Interviewer: What is the target, and where does the binder sit?

Designer: It is a lipocalin-like domain-containing protein from Emticicia. A helical minibinder of 63 residues sits against a patch of loops and nearby strands. All the structures and effects we discuss are computer predictions about that interface, not measurements.

Interviewer: The target sequence is: MKNTVLLLVLLSALACKKPGEYVEPDWNKMFPIESRTFSLRFPTQDWKLVNQQGTDSYVGYFERGADKIYFDYGWYNGTINKDSNPKPLYYEETKIDGHKALIAKQPDGNDILLRAIIYQDSMTSTALSILNPSNEQEIISIFKTHRFK

The starting binder is: SKALEALRRAFEEFFRENPEDIDNPDNPRLQELAEKAMQLPPEVRRELRRFVRRLQRRYREQQ

In silico complex, binder last:
Amino acid sequence: MKNTVLLLVLLSALACKKPGEYVEPDWNKMFPIESRTFSLRFPTQDWKLVNQQGTDSYVGYFERGADKIYFDYGWYNGTINKDSNPKPLYYEETKIDGHKALIAKQPDGNDILLRAIIYQDSMTSTALSILNPSNEQEIISIFKTHRFK
Amino acid sequence: SKALEALRRAFEEFFRENPEDIDNPDNPRLQELAEKAMQLPPEVRRELRRFVRRLQRRYREQQ
Repeated sequence: MKNTVLLLVLLSALACKKPGEYVEPDWNKMFPIESRTFSLRFPTQDWKLVNQQGTDSYVGYFERGADKIYFDYGWYNGTINKDSNPKPLYYEETKIDGHKALIAKQPDGNDILLRAIIYQDSMTSTALSILNPSNEQEIISIFKTHRFK
Repeated sequence: SKALEALRRAFEEFFRENPEDIDNPDNPRLQELAEKAMQLPPEVRRELRRFVRRLQRRYREQQ
């Protein structure tokens, strides 16, 4: 009886998680990092912010090991064309904290570029990008935590 | 400069004619103006940015 129940619970846990599938942590269990103009939340505490000097925009990156999420907060970061050539492998138009946002996975030769643009207004936005992320779904979930300050 | 003054006038005309687009990043005419503005030297672009933010505030308050 006890061994049968334990086996069913173990099988249920294994059946609920596919290999390579990312399980998004609760918002309250994510760790915020504040930049000058926005915040992101991270599923682990091993991310750090590195500010860089821009000319008339605010630039830098968040890093964990080989993963670097570059940011550019400033005037007009362009758009993401869902019908570009080559076409994005993934494209999402959504809202993040009530702001229009575009998220895309774009081929770049043998590389993969994962991007987001979150619009503060008609002229100002946060652009986020990472080349060859170790876990694409984890990075998308981090992008979706964006909040303007 | 002549480029700065032309862009100031163009942005003012745009927001006067299209006040609903103050928070709309998708207007093609506004995107064209922004692309031209990005060709200015950085210090001139910062001056234009302050002017455009004042315009956005003014026309937003009139709605």

The first round changes binder Gln31 to Arg and Arg49 to Met. What happens?

Designer: Gln31, in helix 3, grazes target Tyr76, and Arg49, in helix 4, rests on target Trp75. The predicted effect is neutral, so the parent sequence, our best so far, stays. Arg31 reaches target Thr79, while Met49 still covers the tryptophan, perhaps standing in for arginine's hydrocarbon stem.

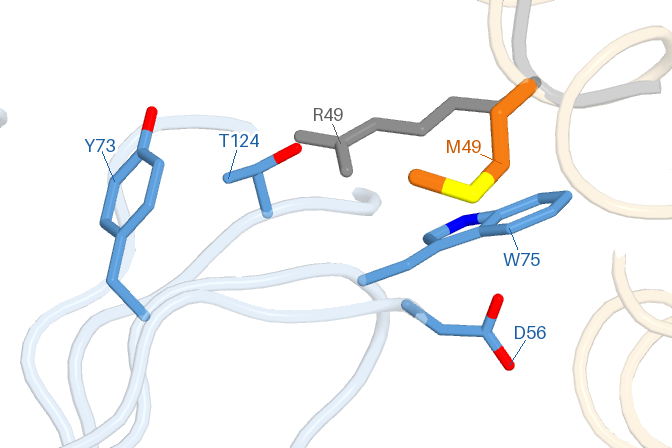
Arg49 to Met near target Asp56, Tyr73, Trp75 and Thr124, with the old side chain gray, the new one orange and target residues blue. Here and below, any dashes link polar atoms that lie close in one sampled model; some don't hold up in repeat predictions, and the text doesn't count them.

Interviewer: What about Ile22 to Val with Arg58 to Lys?

Designer: Ile22, in helix 2, hydrogen-bonds through its backbone to target Ser122; Arg58, in helix 4, has no lasting contact. The predicted effect is strongly positive, and both changes enter the parent sequence. Val22 keeps those bonds, Lys58 stays unengaged, and binder Gln56 gains a hydrogen bond to target Asp121. The contacts hardly explain so large a gain, and neither change can be credited alone.

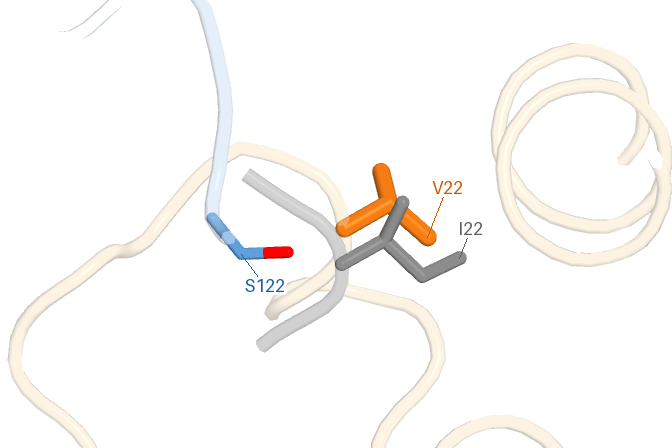
Ile22 to Val beside target Ser122.

Interviewer: And Ala34 to Lys?

Designer: Ala34, in helix 3, lies against target Tyr76 and Met123. This change has a positive predicted effect and is kept. Lys34 packs against target Trp75 and Met123 and hydrogen-bonds to both backbones. Lysine probably suits this spot because its long stem lies along nonpolar side chains while its amine reaches backbone carbonyls.

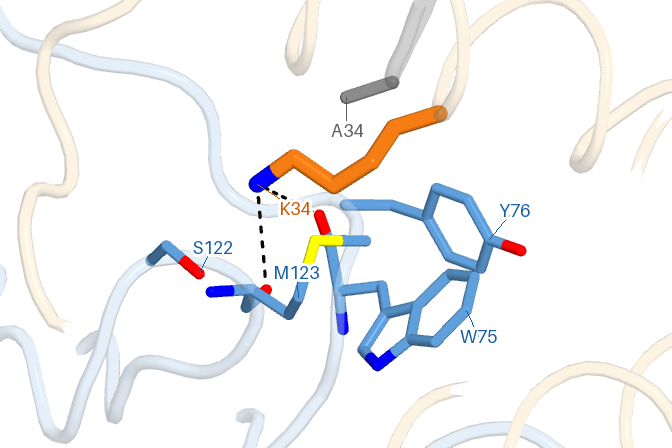
Ala34 to Lys among target Trp75, Tyr76, Ser122 and Met123.

Interviewer: How does Leu48 to Ser fare?

Designer: Leu48, in helix 4, touches target Trp75. The prediction is essentially unchanged, and leucine stays. Ser48 loses that contact, while binder Gln31 gains a hydrogen bond to the backbone of target Ser122. Either the leucine contributes little or the shifts offset each other.

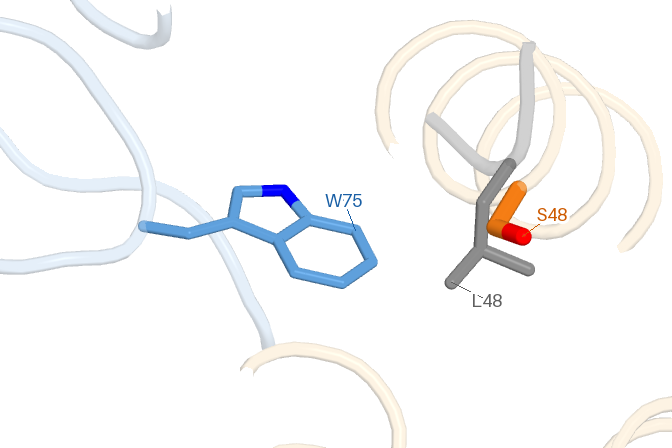
Leu48 to Ser beside target Trp75.

Interviewer: The next round pairs Pro25 to Glu with Arg45 to Met.

Designer: Pro25, in a loop, sits on target Tyr119. Arg45, in helix 4, forms a salt bridge with target Asp56 and leans on target Tyr76. The predicted effect is strongly negative, and the pair is dropped. The binder can no longer be placed reliably. A looser loop or the missing positive charge could be responsible.

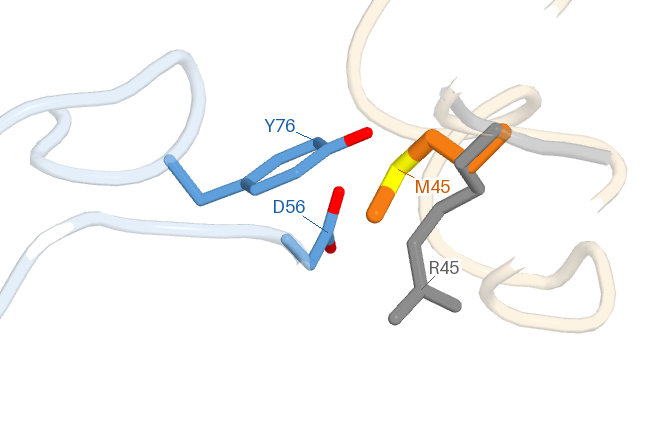
Arg45 to Met, laid onto the parent's pose, near target Asp56 and Tyr76.

Interviewer: What of Asp23 to Ser with Leu30 to Lys?

Designer: Asp23, in helix 2, lies near the similarly charged target Asp121, and Leu30, in helix 3, contacts target Met123. The pair is rejected, with a large negative predicted effect and no dependable binding arrangement. Putting a charge against methionine may outweigh any relief from repulsion, though the changes aren't separated.

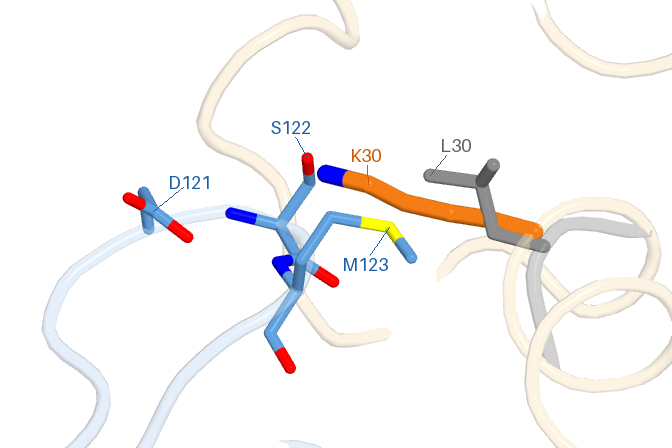
Leu30 to Lys, laid onto the parent's pose, near target Asp121, Ser122 and Met123.

Interviewer: And Pro25 to Leu with Arg46 to Thr?

Designer: Pro25 rests on target Tyr119, while Arg46, in helix 4, only brushes target Thr55. The predicted effect is sharply negative, so neither is kept. The binder's position becomes uncertain. If the proline change is the cause, a nonpolar side chain alone may not be enough there.

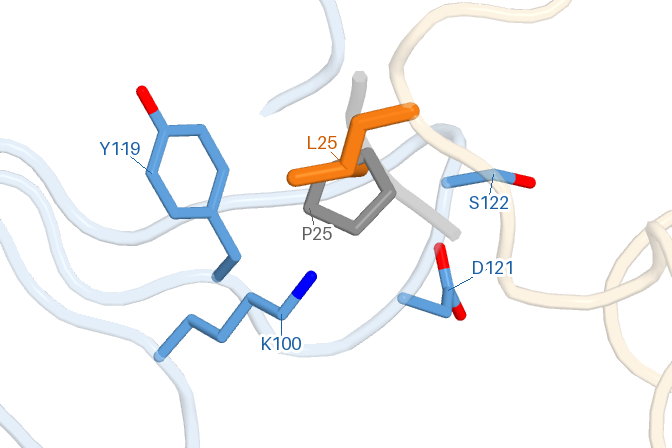
Pro25 to Leu near target Lys100, Tyr119, Asp121 and Ser122.

Interviewer: What does Phe11 to Leu do?

Designer: Phe11 reaches from helix 1 to target Trp75 and Met123. Here the predicted effect is negative, and phenylalanine stays. Leu11 holds neither contact, probably because it lacks the ring's reach.

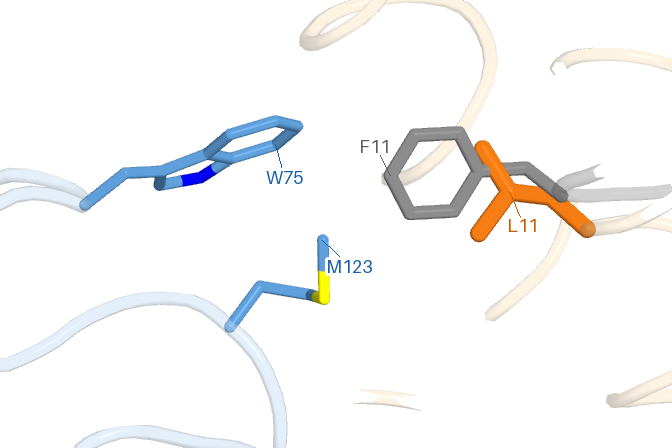
Phe11 to Leu near target Trp75 and Met123.

Interviewer: How about Phe11 to Tyr with Arg49 to Ala?

Designer: Phe11 has those same partners. In this parent, Arg49 covers target Trp75, forms a salt bridge with target Asp56, and hydrogen-bonds to the target backbone at Thr55 and Asp56. A strongly negative predicted effect rules the pair out. On the target, Tyr11 keeps only Met123 and Ala49 only Trp75. Losing arginine's polar bonds is a plausible cause. It lacked them in the starting design, which may be why methionine is tolerated there, but the tyrosine could also contribute.

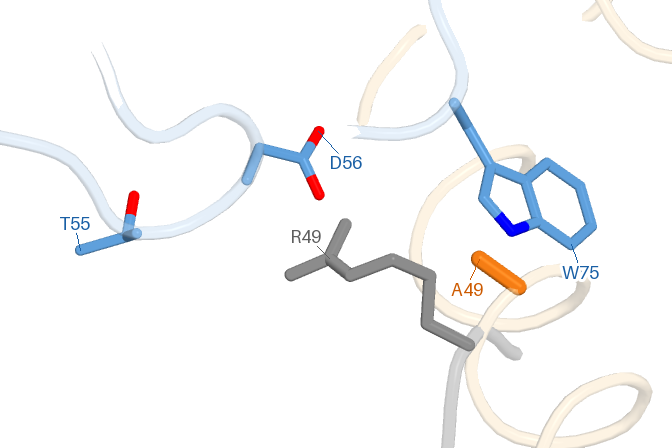
Arg49 to Ala near target Thr55, Asp56 and Trp75.

Interviewer: Next come Arg45 to Gln and Gln56 to Glu.

Designer: Arg45 engages target Asp56 and Tyr76. Gln56, in helix 4, hydrogen-bonds to target Asp121 and Ser122 and touches target Met123. The predicted effect is heavily negative, and the parent sequence stands. No reliable placement emerges. Both changes make the binder more negative beside a target aspartate, which is likely unfavorable.

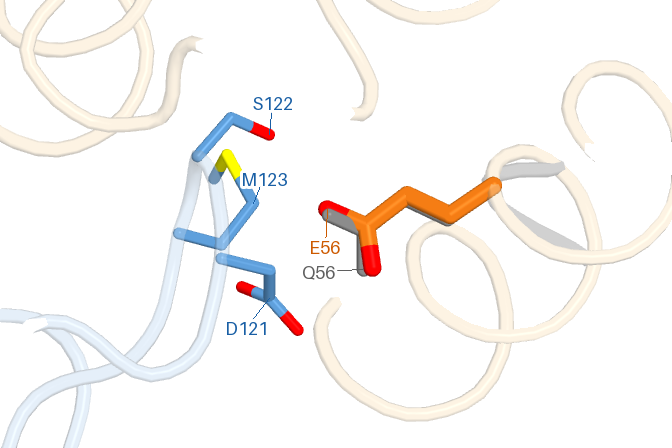
Gln56 to Glu, laid onto the parent's pose, near target Asp121, Ser122 and Met123.

Interviewer: What about Ala37 to Ser with Met38 to Gln?

Designer: Both are in helix 3, where Ala37 skims target Trp75 and Tyr76, and Met38 lies against that tyrosine. The predicted effect is positive, and both join the parent sequence. Ser37 hydrogen-bonds to target Tyr76 while Gln38 preserves the packing. The added bond may explain the gain, though neither change appears alone.

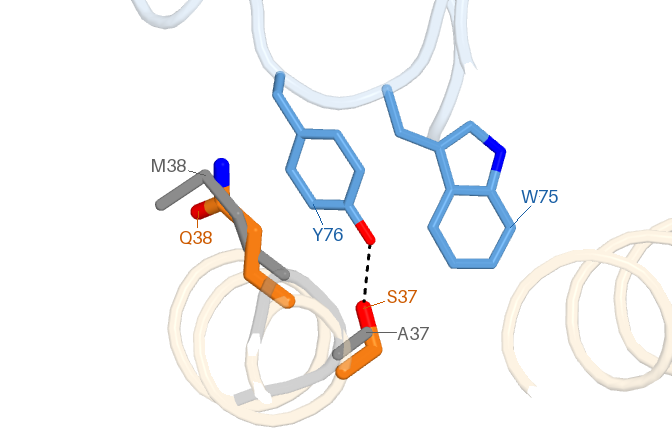
Ala37 to Ser and Met38 to Gln beside target Trp75 and Tyr76.

Interviewer: And Phe14 to His?

Designer: Phe14, in helix 1, makes no consistent contact with the target. The change is carried forward with a positive predicted effect. His14 makes none either. Binder Gln31 gains a hydrogen bond to the backbone of target Ser122, while binder Leu30 and Val52 lose contact with target Met123. The helices may settle differently, but the contacts give no clear explanation.

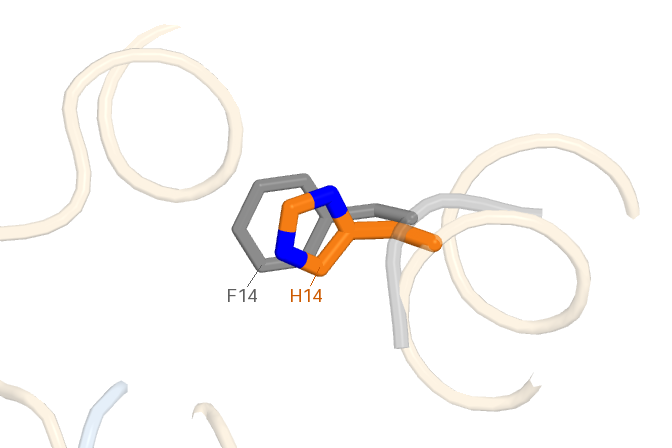
Phe14 to His, with no target residue close enough to draw.

Interviewer: What happens with Asp26 to Lys and Arg45 to Pro?

Designer: Asp26, in the loop, forms a salt bridge with target Lys100, as Arg45 does with target Asp56. The predicted effect is strongly negative, and both changes are discarded. The complex is too uncertain to read contacts from. Lysine would face another lysine, and proline would remove a charge pair and could distort helix 4.

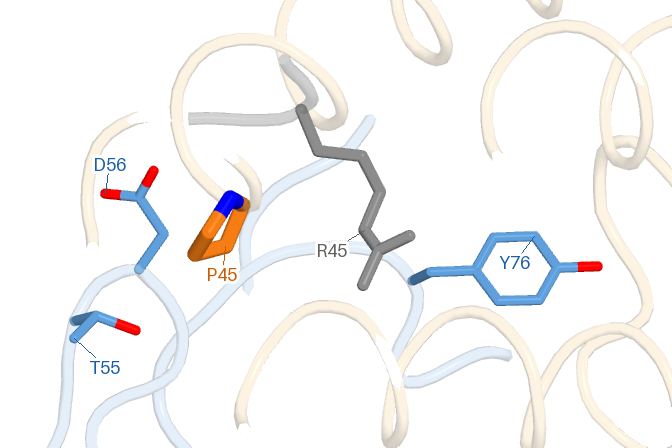
Arg45 to Pro near target Thr55, Asp56 and Tyr76.

Interviewer: And Pro25 to Gln by itself?

Designer: Pro25 still sits on target Tyr119. Replacing it has a large negative predicted effect, so proline stays. Gln25 touches both target Tyr119 and Lys100, so lost contact at this position doesn't explain the result. Proline's ring may hold the loop in shape, which would also fit the glutamate and leucine rounds.

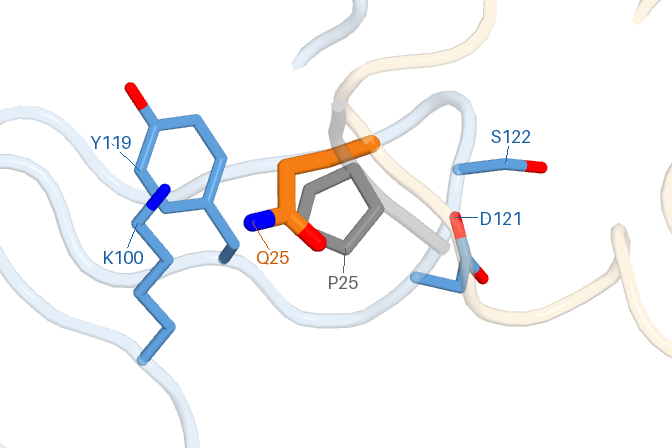
Pro25 to Gln near target Lys100, Tyr119, Asp121 and Ser122.

Interviewer: How does Lys34 to Leu turn out?

Designer: Lys34 lies against target Trp75, Tyr76 and Met123, bonding to the tryptophan and methionine backbones. The predicted effect is strongly negative, and lysine is retained. Leu34 touches all three but cannot make those hydrogen bonds, and binder Ser37 loses its bond to target Tyr76. This suggests the amine matters beyond simply filling space.

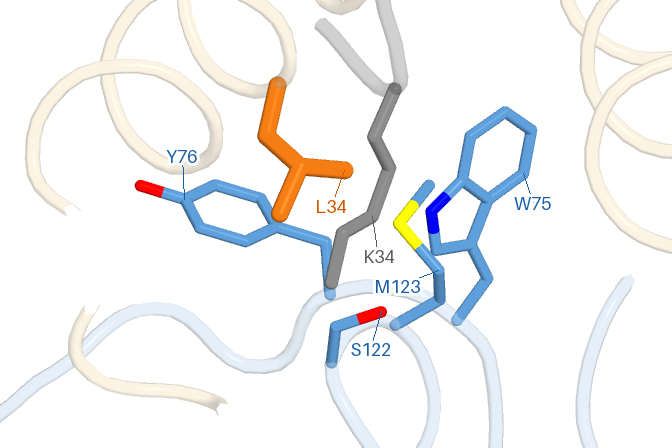
Lys34 to Leu among target Trp75, Tyr76, Ser122 and Met123.

Interviewer: What about Arg45 to Ile with Arg60 to His?

Designer: Arg45 meets target Asp56 and Tyr76, while Arg60, farther along helix 4, grazes target Asp121. Neither change survives, as the predicted effect is sharply negative. Ile45 keeps only the tyrosine contact. Binder Arg49 also loses its salt bridge to target Asp56, and a new one from binder Arg46 apparently doesn't compensate. Position 45 is the likelier cause, though it isn't isolated.

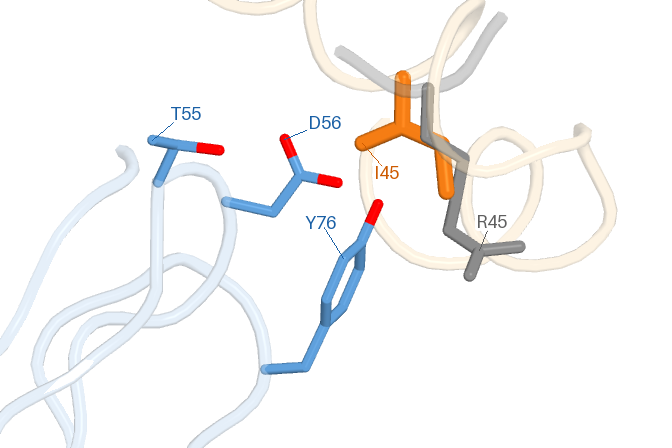
Arg45 to Ile near target Thr55, Asp56 and Tyr76.

Interviewer: And Lys34 to Leu together with Gln38 to Leu?

Designer: Lys34 bonds to the target backbone at Trp75 and Met123, and Gln38 rests on target Tyr76. The predicted effect is strongly negative, leaving the parent sequence intact. No trustworthy placement remains. A second leucine seemingly cannot make up for the missing lysine.

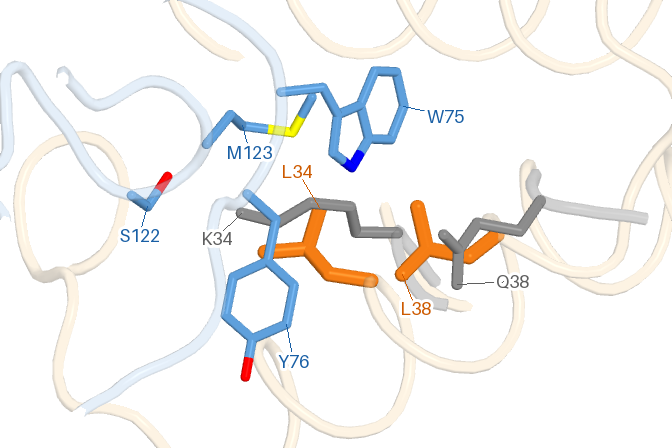
Lys34 to Leu and Gln38 to Leu near target Trp75, Tyr76, Ser122 and Met123.

Interviewer: Which design comes out best overall?

Designer: The one carrying Phe14 to His, Ile22 to Val, Ala34 to Lys, Ala37 to Ser, Met38 to Gln and Arg58 to Lys. Relative to the start, their combined predicted effect is strongly positive, and the interface is modelled with confidence.

Its sequence is: SKALEALRRAFEEHFRENPEDVDNPDNPRLQELKEKSQQLPPEVRRELRRFVRRLQRKYREQQ

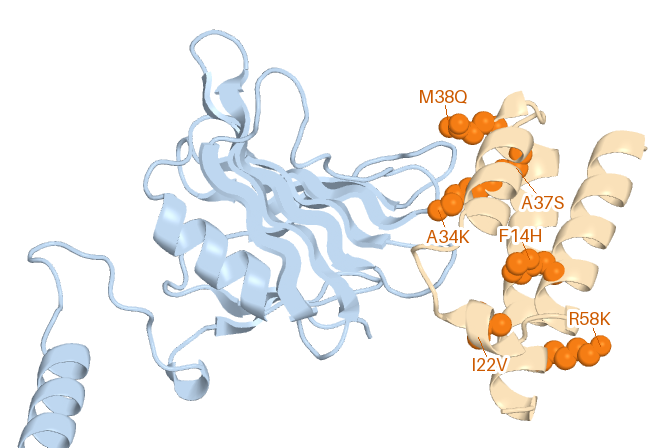
The whole final complex, with the target pale blue, the binder pale orange and side chains that differ from the start as orange spheres.

Interviewer: So what does this target want from a binder?

Designer: The predictions favor packing around target Trp75, Tyr76 and Met123, combined with specific polar bonds. Single changes give the clearest evidence: lysine at binder position 34 to reach the target backbone, proline at 25 against target Tyr119, phenylalanine over leucine at 11, and, for unclear reasons, histidine at 14.

Paired changes point less directly to arginines at binder positions 45 and 49 facing target Asp56, aspartate at 26 facing target Lys100, glutamine at 56 for target Asp121 and Ser122, and serine at 37 with glutamine at 38 beside target Tyr76. Binder Val22 holds target Ser122 through its backbone, while binder position 48 tolerates serine.

The predictions disfavor replacing the loop proline or trading the binder's Lys34 for a purely nonpolar leucine. More tentatively, they argue against removing binder Arg45, putting a charge at binder position 30, or introducing like charges opposite target Lys100 and Asp121.